The target, a YdcF family protein from Myxococcota: MYDALVLLGCRIGPGRALSATAERRVEAAARAFAAGLGPSVIVSGGRRWDGHAEAEVLAEALLARGVPEHALVLELLSLSTCENARYSVELAREMGARELGVVTCDWHMRRALAAFERAGVLARPIPALTPALPIPARLVRAGRERVSFWVDRFATWGAL

The starting binder, a 64-residue minibinder: MPSLLQAYSEVYDAIKDDFDAAAASGGEEDGRIAYYLLFRDKRTGRMVTFRVRANKPVEIVAVQ

Structure prediction before any mutation:
């Protein structure tokens, strides 16, 4: 059991709709909270879209998934992964929370944990897993060098 | 009583020309809902903490 969970923000979709990435992170944080892994969720992200901070939008999504208001602490200043960690550690210290579980995507976790270590905390990972099924956003991030999108479908038949 | 996000939004909208939103938290005092909203003065960097409780005016409870 951690003293607090830390949900790291990411790009918010148009109209404040959650991107697939944001939805995975929110779901992982809500599941971790429901499983009793931590009594509080620090929601970290100060970048704004249409006047709303990442943390604000993610907190709304956590509330919709049954995380109670009294468990939420919004971190609203951060503009980078480094600042996510720094400001979340500061808030954690004010709460008396020492053991932190960091929620972010599996592919971002190494960078996130390094940022927390630089901020003075060896946080533990709670990864938001990327689905095994092909996802357009994942294929797009792989870039044009992956001319083998057709091969990925082919591999899906055999591997997934 | 407003929700945490409503209370945050109302206070922030009133002061955002002069303050950055820093943190917002839910909580309880003596079994009653109490929200804490933290803002940073853009000019001085001082942190101001507001407390929101049912049927009470919004209070400034700390300036650092």
């Amino acid at each position: 059991m951690y003293d607090a969970l830390v949900l790291l923000g990411c790009r918010i979709g148009p109209g404040r709709a959650l991107s697939a990435t944001a939805e995975r992170r929110v779901e992982a944080a809500a599941r971790a909270f429901a499983a009793g892994l931590g009594p509080s969720v620090i929601v970290s992200g100060g970048r704004r879209w249409d006047g709303h901070a990442e943390a604000e939008v993610l907190a709304e999504a956590l509330l919709a998934r049954g995380v109670p208001e009294h468990a939420l602490v919004l971190e609203l200043l951060s503009l980078s992964t480094c600042e996510n960690a720094r400001y979340s550690v500061e808030l954690a210290r004010e709460m008396g929370a020492r053991e932190l579980g960091v929620v972010t995507c599996d592919w971002h976790m190494r960078r996130a944990l390094a940022a927390f270590e630089r901020a003075g905390v060896l946080a533990r990972p709670i990864p938001a897993l990327t689905p095994a099924l092909p996802i357009p956003a994942r294929l797009v991030r792989a870039g044009r060098e992956r001319v083998s999108f057709w091969v990925d479908r082919f591999a899906t038949w055999g591997a997934l | 009583m407003p929700s945490l996000l409503q209370a945050y939004s109302e206070v922030y909208d009133a002061i955002k020309d002069d303050f950055d939103a820093a943190a917002a938290s839910g909580g309880e005092e003596d079994g009653r809902i109490a929200y804490y909203l933290l803002f940073r003065d853009k000019r001085t960097g001082r942190m101001v903490t507001f407390r929101v409780r049912a049927n009470k005016p919004v209070e400034i409870v700390a300036v650092q």

The site centered on a target strand running from Leu72 to Glu75. The binder's first strand lay alongside it, with Ala22, Ala24 and Gly26 making backbone hydrogen bonds to the target's Leu76, Leu74 and Leu72. The binder's first helix reached a neighboring surface that included Arg48, Glu56, Glu60, Leu63 and Glu69, and its second strand touched Glu69 and Leu77.

All the structures and outcomes here were computed rather than measured. We'll compare each mutant with its parent, meaning the best design up to that point.

## A24R+S25Y

A24R+S25Y was predicted to reduce binding sharply. In the parent, the binder's Ala24 paired its backbone with the target's Leu74, and Ser25 rested against Val73. The mutant had no reliable pose, so its contacts could not be read. A long, charged arginine may fit poorly beside Leu74, but the two mutations came together and we cannot divide the blame.

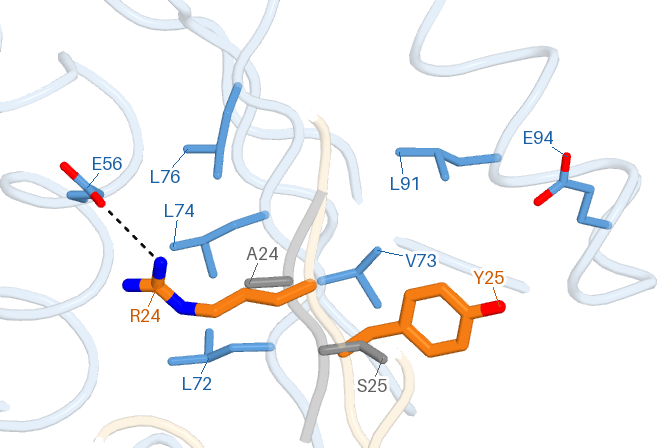
A24R+S25Y near the target's Val73, Leu74 and Leu76, with old side chains in gray, new ones in orange and target residues in blue. Only one of the repeated predictions is pictured each time, with dashes for its possible hydrogen bonds; the discussion ignores those that don't recur across predictions.

## Y35R

The Y35R mutant was likely to bind far less avidly than the parent. Tyr35, on the binder's second strand, had both hydrogen-bonded to the target's Glu69 and leaned against it. Arginine might seem a natural partner for glutamate, yet no dependable pose emerged. Perhaps the flat, rigid ring supplied a fit that a flexible cation could not.

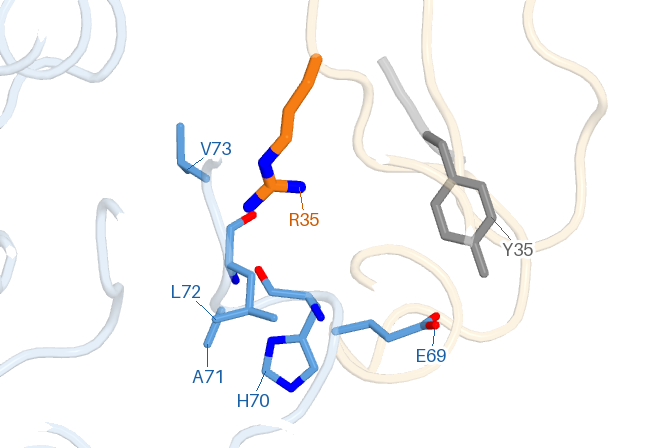
Y35R laid onto the parent's pose, near the target's Glu69, His70 and Val73.

## R40E

The binder with R40E underperformed the parent in the prediction. Arg40, also on the second strand, had lain against the target's Leu77, whereas the shorter glutamate only grazed it. The binder's Ser9 and Tyr12 gained hydrogen bonds to the target's Glu56 and Arg48, but these did not compensate. Arginine's long hydrocarbon stem probably helped cover the leucine, though the charge reversal may also have mattered.

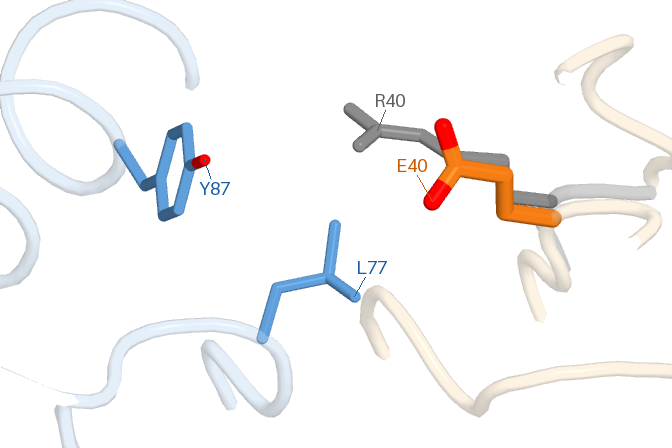
R40E with the target's Leu77 and Tyr87.

## L5N+A21H

L5N+A21H greatly weakened predicted binding. Leu5, on the binder's first helix, had nestled against the target's Glu60 and Leu63, while Ala21, on the first strand, touched Leu76. Both nonpolar side chains became polar, and the mutant could not be placed with confidence. Losing hydrophobic contact was a plausible cause, at either position or both.

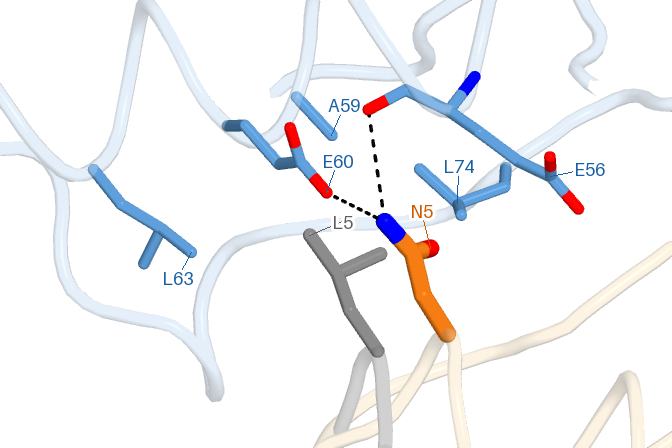
The L5N mutation among the target's Ala59, Glu60, Leu63 and Leu74.

## G26Q

The G26Q mutant was expected to bind more avidly than the parent. Gly26, on the binder's first strand, had offered a backbone hydrogen bond to the target's Leu72. Glutamine gave that up and laid its side chain against His70. The binder's Ala24 now also pressed on Leu74, and Ser9 and Tyr12 hydrogen-bonded to Glu56 and Arg48.

Those helix bonds had also appeared with R40E, so the new contacts along the strand seemed the likelier explanation. G26Q was carried forward, and this mutant became the parent.

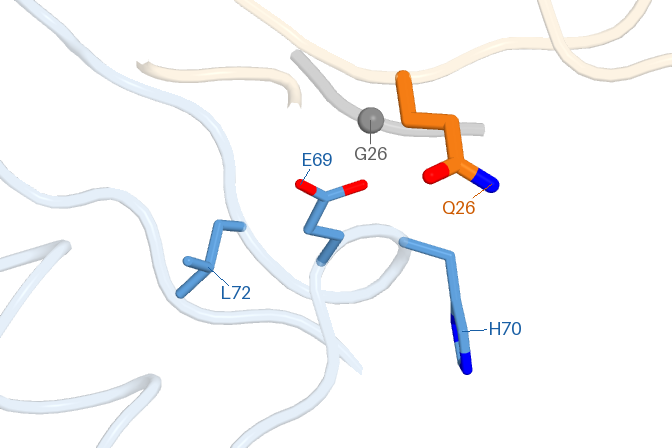
G26Q beside the target's Glu69, His70 and Leu72.

## A23Q+A24R

The binder with A23Q+A24R fell far short of the parent in modelled binding. The binder's Ala23 had touched the target's Leu91, and Ala24 had met Leu74 through both backbone pairing and packing. No trustworthy pose remained. Large polar side chains may have crowded these leucines. Arg24 had now featured in two steep declines, which made it a suspect, though neither mutant isolated it.

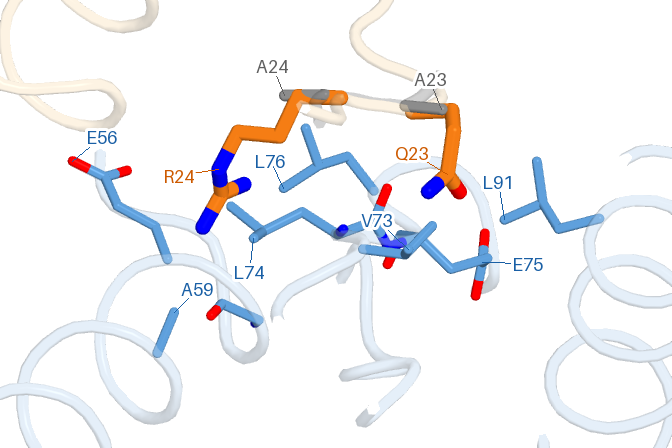
A23Q+A24R laid onto the parent's pose, near the target's Leu74, Leu76 and Leu91.

## I33T

I33T did essentially nothing to predicted binding. Position 33 lay on the binder's second strand, where neither isoleucine nor threonine kept up any contact with the target. Both are branched residues that suit strands, which may be why the swap was tolerated. The parent kept its isoleucine.

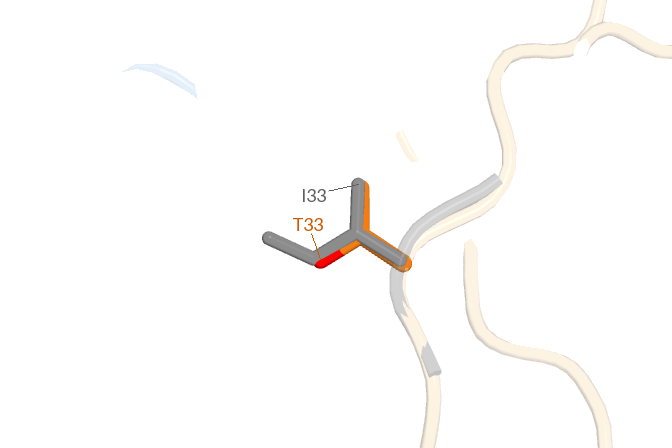
I33T, with no target residue close enough to be drawn.

## Q26L+Y35M

The Q26L+Y35M mutant was likely to bind much less avidly than the parent. The binder's Gln26 had rested on the target's His70, and Tyr35 had hydrogen-bonded to Glu69. Neither replacement side chain could make an equivalent polar interaction, and the pose became uncertain. The result echoed Y35R, but the loss of Gln26 could have contributed too.

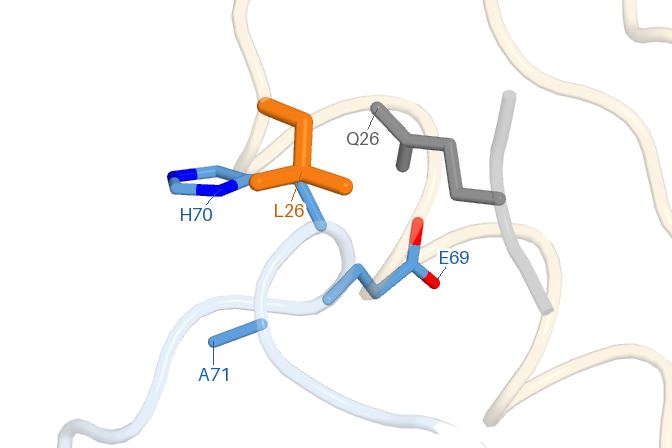
The Q26L mutation laid onto the parent's pose, beside the target's Glu69, His70 and Ala71.

## L4H

The binder with L4H was computed to underperform the parent by a wide margin. Leu4, near the start of the first helix, had packed against the target's Glu69 and bonded to it through the backbone. Histidine kept both interactions and added hydrogen bonds to Glu69 and to the backbone of Leu72.

However, the binder's Leu5 lost contact with Leu63 as it picked up Leu74, and Tyr35 lost its bond to Glu69. Notice that new hydrogen bonds were no guarantee: they apparently came at the cost of a better fit for the neighbors.

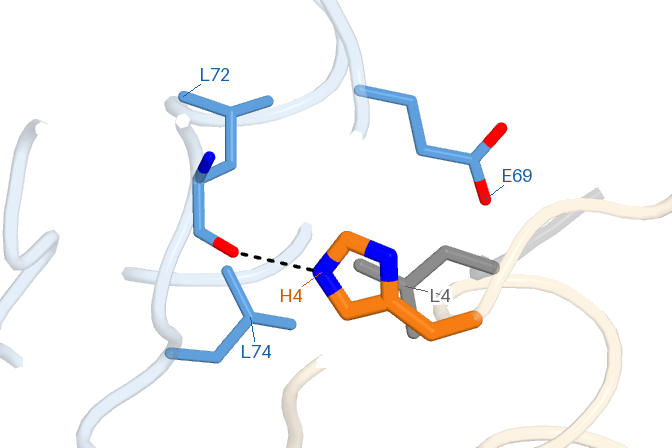
L4H with the target's Glu69, Leu72 and Leu74.

## D20S

D20S left predicted binding about where it was. On the binder's first strand, Asp20 only brushed the target's Leu77, and serine did the same. The negative charge seemed to matter little at this rim of the interface, and the mutation was not kept.

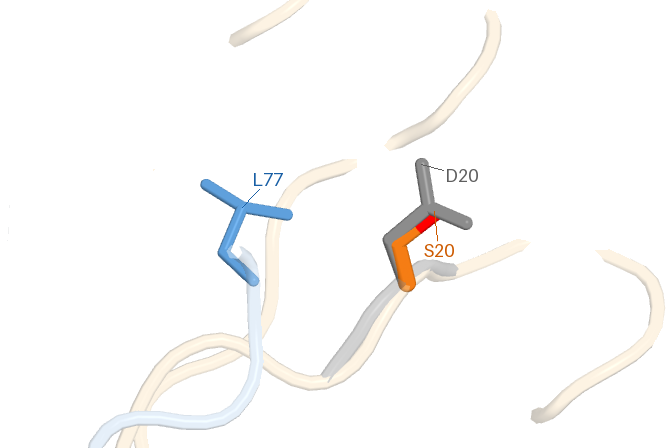
D20S beside the target's Leu77.

## L4Q+A24G

The L4Q+A24G mutant was expected to bind far less avidly than the parent. The binder's Gln4 kept the backbone bond to the target's Glu69, but traded packing there for contact with Leu74 and a hydrogen bond to the backbone of Leu72. Gly24 still paired with Leu74, yet had no methyl group to set against it.

Elsewhere, the binder's Leu5 left Leu63 for Glu56, and Ser9 lost its bond to Glu56. As with L4H, a polar residue at position 4 coincided with Leu5 leaving Leu63, although the glycine may have shared the blame.

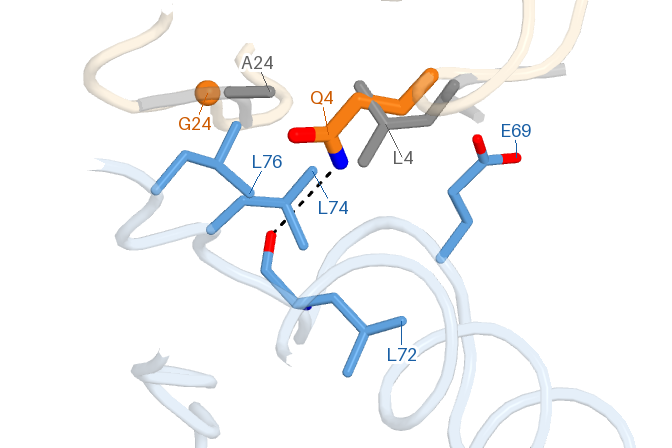
L4Q+A24G with the target's Glu69, Leu72, Leu74 and Leu76.

## A23L

The binder with A23L underperformed the parent in the model. Like the alanine before it, Leu23 touched the target's Leu91, so the extra bulk found no new partner. Meanwhile, the binder's Ser9 lost its bond to Glu56. The larger side chain may have nudged the binder out of place, but the contacts offered only a partial explanation.

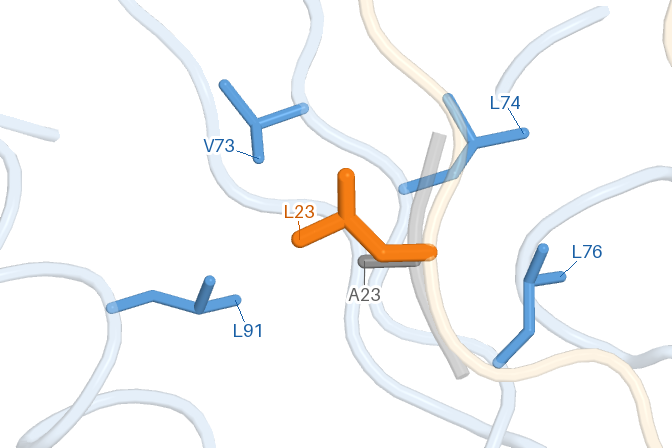
A23L near the target's Val73, Leu74, Leu76 and Leu91.

## L4I+Y8W

L4I+Y8W cut predicted binding substantially. The binder's Ile4 kept leucine's contacts with the target's Glu69. One turn along the helix, Trp8 still covered Glu56 and Leu76, but lacked the hydrogen bond Tyr8 had made to Arg48. The bonds from the binder's Ser9 to Glu56 and Tyr12 to Arg48 disappeared as well. This pointed toward the loss of the tyrosine hydroxyl, without clearing the isoleucine.

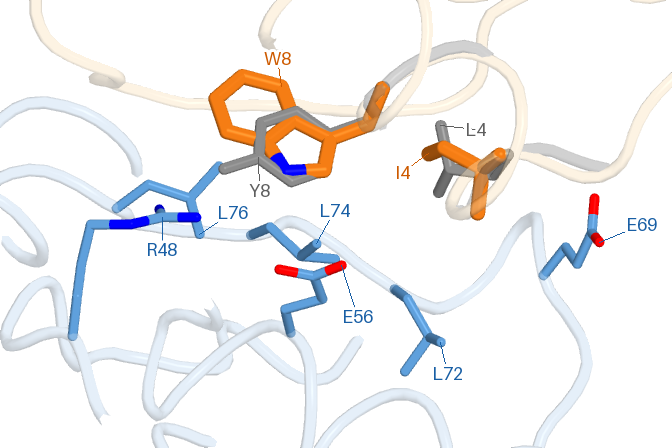
L4I+Y8W with the target's Arg48, Glu56, Glu69 and Leu76.

## L5E

The L5E mutant was likely to bind much less avidly than the parent. In this parent, the binder's Leu5 sat against the target's Ala59, Glu60 and Leu63. With glutamate, there was no convincing pose. A negative charge would presumably be unwelcome on this largely nonpolar patch, especially with the target's Glu56 and Glu60 close by.

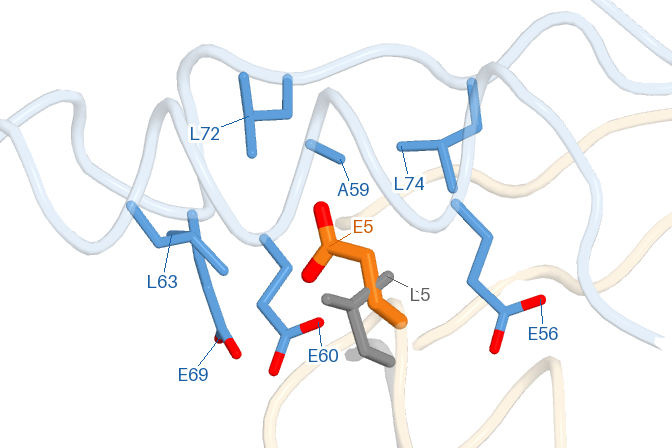
L5E laid onto the parent's pose, among the target's Glu56, Ala59, Glu60 and Leu63.

## L5Q

The binder with L5Q also trailed the parent badly in predicted binding. Glutamine resembles glutamate without the charge, yet it too left no reliable pose in place of Leu5's fit against the target's Ala59, Glu60 and Leu63. Repulsion alone was therefore unlikely to explain L5E. The simplest reading, which also fit the mutant carrying L5N, was that this spot needed a hydrophobic side chain.

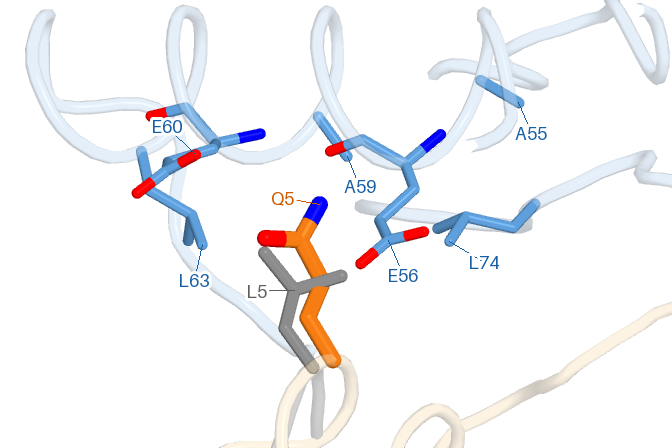
L5Q laid onto the parent's pose, among the target's Ala59, Glu60, Leu63 and Leu74.

## M1Q+S25F

M1Q+S25F improved predicted binding. The binder's first residue had no lasting target contact as either methionine or glutamine. On the first strand, Phe25 rested on the target's Val73 as serine had, but offered a broad nonpolar face. That made S25F the likelier contributor, although it was not tried alone. It also suggested that aromatic bulk at position 25 need not have caused the decline with A24R+S25Y. Both mutations were carried forward.

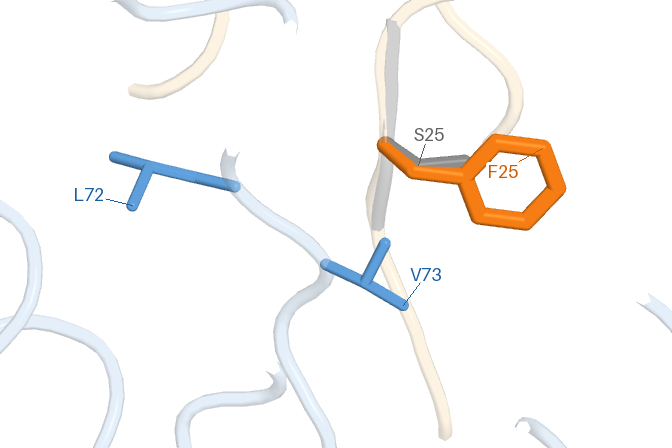
The S25F mutation beside the target's Leu72 and Val73.

## The final design

The best design combined M1Q+S25F+G26Q. It had a confidently modelled interface and was predicted to bind far better than the starting binder.

Its sequence: QPSLLQAYSEVYDAIKDDFDAAAAFQGEEDGRIAYYLLFRDKRTGRMVTFRVRANKPVEIVAVQ

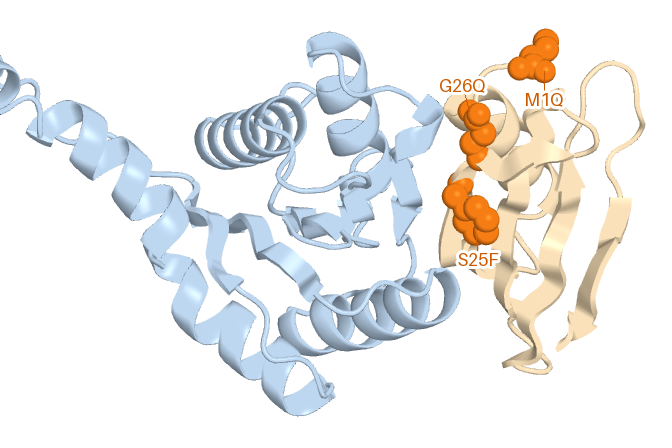
The whole final complex, with the target in pale blue, the binder in pale orange and the side chains that differ from the start as orange spheres.

So what did this target want? The predictions favored a binder strand paired through Ala22 and Ala24 with the target's Leu76 and Leu74. Alanine suited position 23, against Leu91, better than leucine did. Alanine also looked safest at position 24, though arginine and glycine were tried only alongside other mutations. Further along, there was room for larger side chains: phenylalanine at 25 over the target's Val73, and glutamine at 26 against His70.

On the binder's helix, the predictions favored Leu4 against the target's Glu69, Leu5 against Leu63, and probably Tyr8, whose hydroxyl reached Arg48. On the second strand, they favored Tyr35 at Glu69 and the long side chain of Arg40 over Leu77. Binder positions 20 and 33 tolerated the swaps tried there.

The changes to avoid, on this computed evidence, were polar residues at binder positions 4 and 5, extra bulk at 23, loss of the tyrosine at 35 and glutamate at 40. Side chains that preserved close packing generally fared better than ones that merely offered another hydrogen bond or an opposite charge.